# Minibinder interface with a Streptomyces PadR-family regulator

The target is the transcription regulator PadR N-terminal domain-containing protein from Streptomyces.

Target sequence: MSYPFRVTDATVDVVEALLSGDDELYGLKIAKSINRPSGSVVPILMRLEACGWVLSEWEQDGAVRGPRRRFYRLHADHVAEARRLVSERKTAPKKAHSGILQPGLGGAR

Starting binder sequence: SDAEKRQAFLDNFQEMFKEHMEFKDKIEKHGYDKLSKADQKKFKQAKKDYKKVKKEYKALAKKKKFSDEEWFALSNKMLEVNEVMEELVAKIN

Backbone model:
């Protein structure tokens, strides 16, 4: 089955976190919840947003209390696909972590 | 808008550069000499690859036309560099 993004363990971890129903997910929060560096998580979120799976918006804040956060959530139209993606990994052989993949440098669109 | 997308890439690259420097500092301060010869070579290569990515980042940031494809491609290169650095950090604990 083909997805509009490269399917890696990191990508599925991010999608699974987005399925949690938390309305205040920002990049660092997702990264901590899946135990991955923030810099590796944000590009996944951007790619998911570019293909329409993810929506993002700036935190609404009239009072300045530190940097504004970018909140992320799954687009309602893609939740069923997201659940299938996570389910498909659950029935496939598990990898310990994303350490020894054949990373597709320049292969993703 | 393209301006917003461009800014998002710029912000994320700054984060990835910061993470690279944190990995580099850990390796240099806490255990470069504890790495095997092969892993020292990987570290040197990853530092070279970082410099190449940063040079490409500067060039790409100067372009007037925005291209998602170019920015995602460069992002993948930077992620690969930091993956190597992260693996090396794990070895020196």
């Amino acid at each position: 089955m083909s997805y509009p993004f490269r399917v890696t363990d990191a990508t599925v971890d991010v999608v699974e976190a987005l399925l949690s129903g938390d309305d205040e997910l920002y990049g660092l929060k997702i990264a901590k919840s899946i135990n991955r560096p923030s810099g590796s998580v944000v590009p996944i979120l951007m790619r998911l947003e570019a293909c329409g799976w993810v929506l993002s918006e700036w935190e609404q804040d009239g009072a300045v209390r530190g940097p504004r956060r970018r909140f992320y959530r799954l687009h309602a139209d893609h939740v069923a696909e997201a659940r299938r993606l996570v389910s498909e990994r659950k029935t496939a052989p598990k990898k310990a972590h994303s350490g020894i993949l054949q990373p597709g440098l320049g292969g993703a669109r | 808008s393209d301006a917003e997308k461009r800014q998002a890439f710029l912000d994320n690259f700054q984060e990835m550069f910061k993470e690279h420097m944190e990995f580099k500092d850990k390796i240099e301060k806490h255990g470069y000499d504890k790495l095997s010869k092969a892993d020292q070579k990987k570290f040197k290569q990853a530092k070279k690859d970082y410099k190449k990515v940063k040079k490409e980042y500067k060039a790409l940031a100067k372009k007037k036309k925005f291209s998602d494809e170019e920015w995602f491609a460069l992002s993948n290169k930077m992620l690969e560099v930091n993956e190597v650095m992260e693996e090396l950090v794990a070895k020196i604990n």

All structures and effects described here are computed predictions, assessed at the binding interface rather than measured.

## Around target G39 and P43

Trial 1 makes S75->A in helix 3 of the binder. Its predicted affinity trails that of the starting design, which remains the template, the best design so far and the basis for the next mutation. S75 only grazes target P43, yet with alanine the binder cannot be placed confidently. So marginal a contact does not explain the loss.

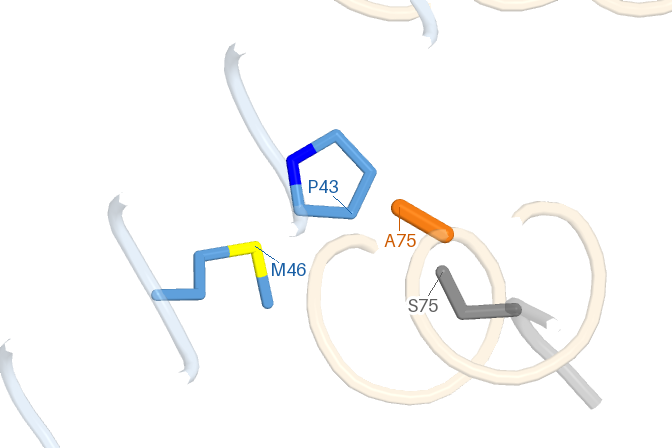
S75->A near target P43 and M46, with the old side chain gray, the new one orange and target residues blue. These views use one predicted model apiece and draw its polar contacts as dashes; the description keeps to bonds found in a majority of the models.

In trial 2, with M16->H in helix 1, the binder is predicted to grip the target worse. M16 lies against target G39, whereas the histidine variant has no reliable pose. Glycine leaves its backbone exposed, and a flexible, nonpolar methionine may cover that surface better than a rigid, polar ring. M16 stays.

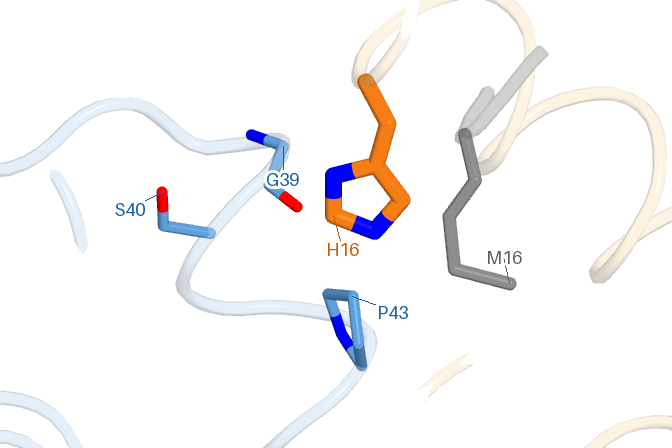
M16->H beside target G39, S40 and P43.

Trial 3 looks at E15->Q in helix 1, and the prediction is greatly enhanced binding. E15 only brushes target S38 and G39, while Q15 forms a hydrogen bond with S38 and the binder shifts position. The amide keeps glutamate's reach without its charge, which probably makes it easier to bring against this uncharged patch. This variant becomes the template.

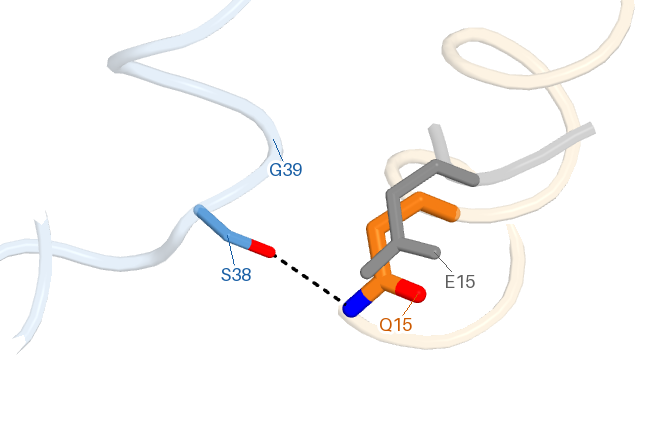
E15->Q beside target S38 and G39.

## Along binder helix 3

Trial 4 combines F72->Q and L79->M, and as far as predicted binding goes, the pair is highly detrimental. In the template, F72 rests on target M46, R47 and A50, and L79 on target S40 and P43. The variant has no dependable pose. Replacing an aromatic ring with a polar amide is a plausible cause, but this trial cannot separate the mutations. Neither is kept.

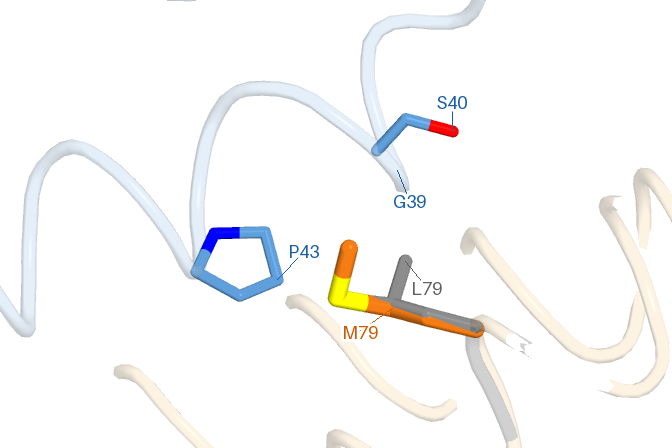
L79->M near target G39, S40 and P43, with the variant laid onto the earlier design's pose.

In trial 5, E86->L appears inconsequential for predicted binding. Leucine lies against target P37 as glutamate does, while binder E19 loses its hydrogen bond to the backbone of target S38. The proline ring seems to accept either side chain's carbon atoms, and the template keeps E86.

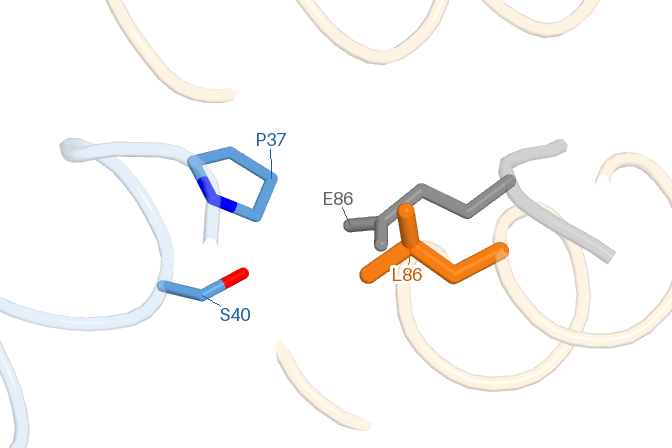
E86->L beside target P37 and S40.

Trial 6 evaluates N76->D, and the computed effect on binding is favorable. N76 has no consistent partner in the template, whereas D76 forms a salt bridge with target R47. The two side chains are nearly the same shape, so the added negative charge likely accounts for the gain. D76 joins the template.

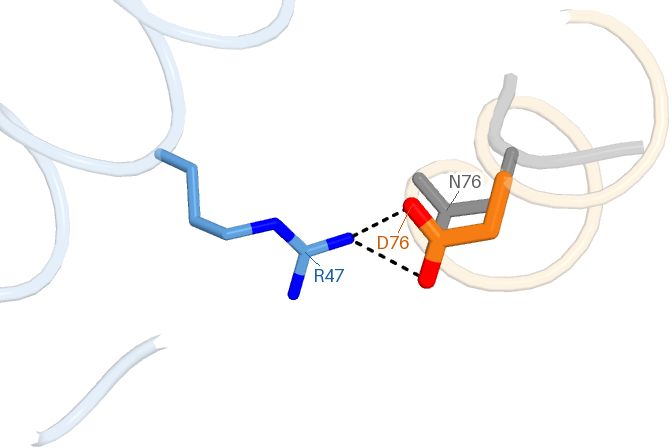
N76->D beside target R47.

## Binder helix 1 and the target backbone

Trial 7 pairs N12->M with E19->D, and the expected affinity falls short of the template's. N12 hydrogen-bonds to the backbone of target G39 and touches V42 and P43; methionine gives up that bond and lies on target P43 and M46. E19 touches target P37 and bonds to the backbone of S38 and G39, but the shorter aspartate retains only the G39 bond.

Binder Q15 and M16 gain packing against target G39 and P43, respectively, apparently too little to compensate. Either mutation could be responsible, and both are dropped.

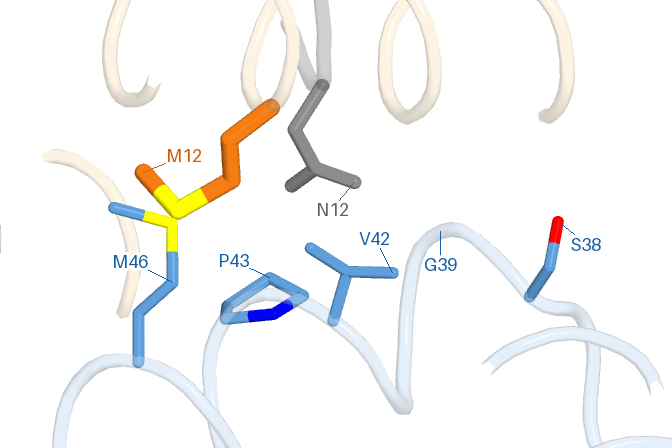
N12->M among target S38, G39, V42, P43 and M46.

In trial 8, with E19->V, the modelled grip on the target is far worse. Valine still touches target P37, but its side chain cannot hydrogen-bond to the S38 and G39 backbone. The binder moves: M16 gains contact with target P43, but N12 loses its bond to target G39 and E86 leaves target P37. This suggests that the carboxylate helps hold the binder in register, and E19 stays.

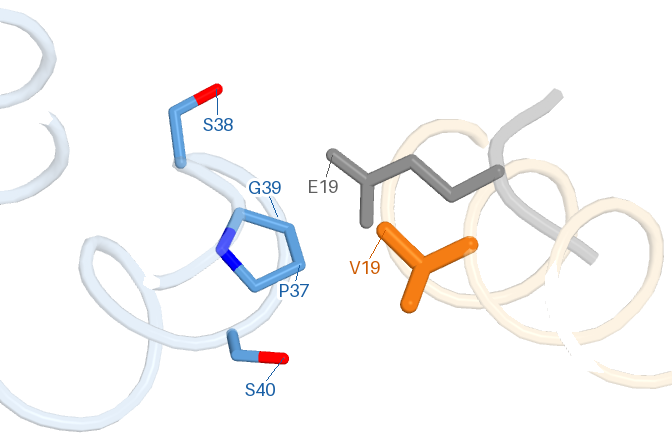
E19->V beside target P37, S38, G39 and S40.

## Binder helix 3 and the target arginines

Trial 9 looks at E80->D together with E86->F, and the prediction is enhanced binding. E80 has no stable contact, while D80 forms a salt bridge with target R6. In this template E86 touches target P37 and hydrogen-bonds to S40; phenylalanine gives up the bond and covers target R36 as well as P37.

Binder F23 also meets target P37, and D76 adds packing and a salt bridge with target R6. Charge pairing and broader packing could both contribute, so neither mutation takes sole credit. Both enter the template.

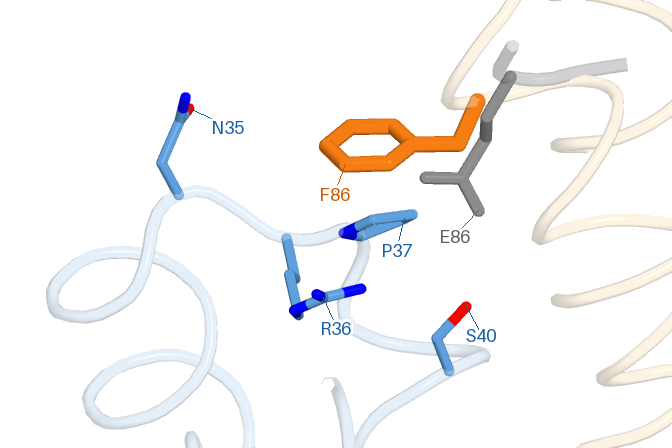
E86->F beside target N35, R36, P37 and S40.

Trial 10 combines D76->I and E83->R, which for predicted binding is highly detrimental. The mutations remove the acids that pair with target arginines, D76 with R6 and R47 and E83 with R36, and no trustworthy pose emerges. A poorer charge match to this basic surface is a likely reason. The template is unchanged.

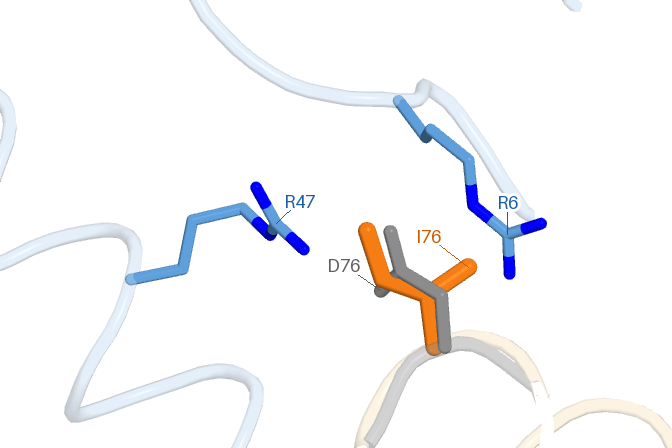
D76->I near target R6 and R47, with the variant laid onto the earlier design's pose.

In trial 11, E83->R alone appears to make little difference to predicted binding. The salt bridge with target R36 disappears, R83 finds no lasting partner, and the pose shifts. That bridge therefore seems dispensable, which points to D76->I, alone or in combination, as the source of the previous loss. The template keeps E83.

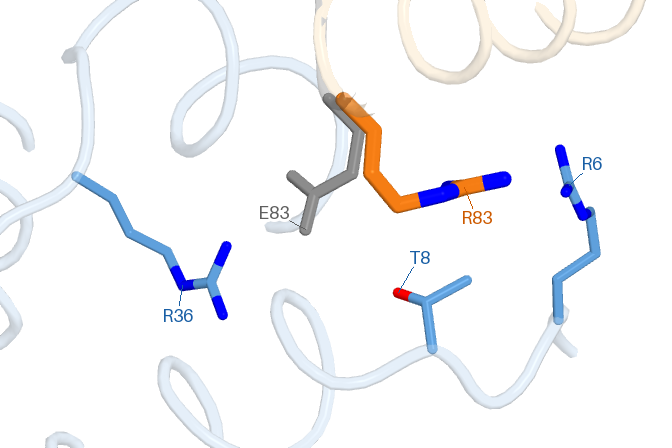
E83->R with target R6, T8 and R36.

Trial 12 evaluates F72->A, and the computed effect is strongly unfavorable. F72 spans target M46, R47 and A50 and also makes a backbone hydrogen bond with R47, whereas alanine holds no steady contact. This single mutation suggests that the large ring is an anchor, consistent with trial 4. F72 stays.

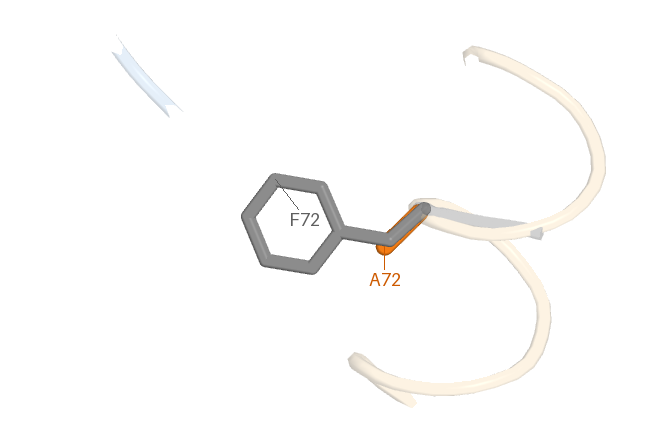
F72->A with the old binder laid onto the new pose and no target residue close enough to draw.

## The target surface from P37 to R47

Trial 13 makes N12->F and D76->T, and the predicted affinity trails the template's by a wide margin. Phenylalanine cannot reproduce N12's hydrogen bond to target G39, threonine cannot form D76's salt bridges with target R6 and R47, and the binder's placement becomes uncertain. Lost charge, crowding near target V42 and P43, or both may be responsible. Neither mutation is kept.

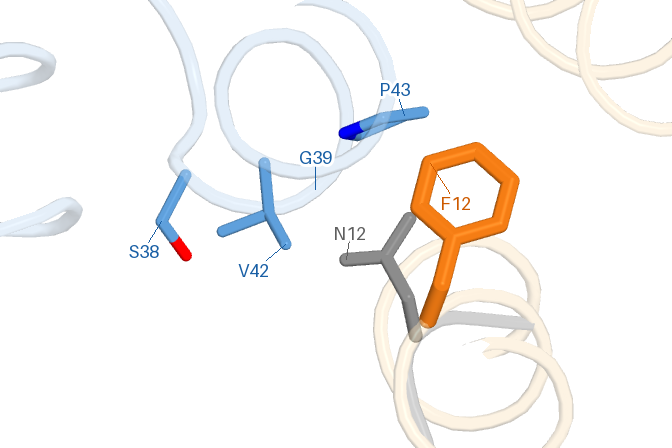
N12->F near target S38, G39, V42 and P43, with the variant laid onto the earlier design's pose.

In trial 14, with N12->S and F86->V, the binder is predicted to grip the target better. Serine loses N12's bond to target G39 and only skims P43 and M46, while valine keeps F86's contact with target P37 but not R36. The pose shifts, and binder M16 gains contact with target P43.

Smaller side chains may let the helices settle more comfortably, though the contacts do not clearly explain the gain or assign it to one mutation. Both pass into the template.

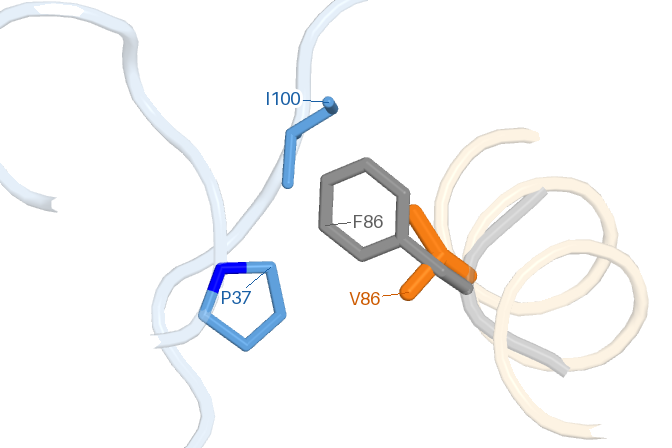
F86->V near target P37 and I100, with the old binder laid onto the new pose.

Trial 15 looks at M16->E with K18->F in helix 1, and the prediction is sharply reduced binding. M16 covers target G39 and P43, while glutamate touches only G39. Binder position 18 has no consistent contact as either residue, and binder A8 newly meets target M46. Placing a charge against a largely nonpolar patch is the likelier cause, although it is not isolated here. Both mutations are dropped.

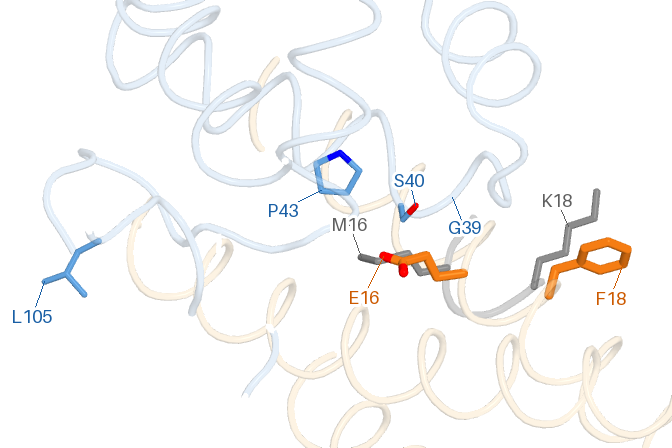
M16->E and K18->F with target G39, S40, P43 and L105.

Trial 16 makes M16->T, and as far as modelled binding goes, it is highly detrimental. Threonine trades methionine's packing on target G39 and P43 for a hydrogen bond to the G39 backbone. Binder A8 and E19 gain contacts with target M46 and P37, respectively, without rescuing it. As with histidine and glutamate, a polar side chain seems a poor substitute for long, nonpolar cover. M16 stays.

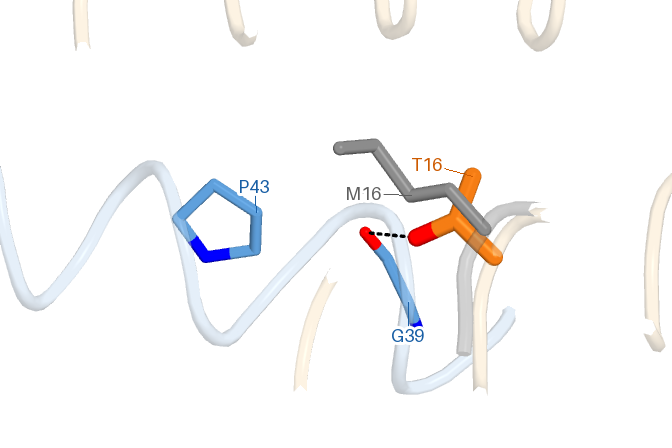
M16->T beside target G39 and P43.

## The whole interface

The best design is the template from trial 14, which differs from the start by N12->S, E15->Q, N76->D, E80->D and E86->V. It is predicted to bind far better than the starting design, and its interface is modelled with confidence.

Final binder sequence: SDAEKRQAFLDSFQQMFKEHMEFKDKIEKHGYDKLSKADQKKFKQAKKDYKKVKKEYKALAKKKKFSDEEWFALSDKMLDVNEVMVELVAKIN

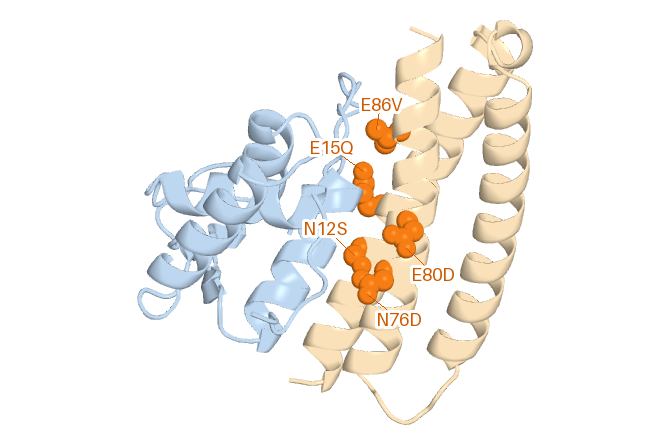
The final complex, with the target pale blue, the binder pale orange and side chains that differ from the start as orange spheres.

The predictions favor nonpolar cover along the target helix, above all from binder M16 on target G39 and P43 and from binder F72 on target M46, R47 and A50. Binder F9, F23 and L79 extend the packing, though none is tested alone. Around this core they favor acids: E19 reaching the backbone of target G39, and D76 pairing with target R6 and R47. Binder D80 may help at target R6, while E83's bridge to target R36 appears optional.

Neutral glutamine is strongly preferred to glutamate at binder position 15, although its bond to target S38 is not among the final contacts. Binder position 86 accepts several side chains against target P37, and valine there is favored in combination with a small serine at 12. The changes to avoid, according to the predictions, are polar or charged residues at binder position 16, valine at 19, loss of the ring at 72, alanine at 75 and removal of the negative charge at 76.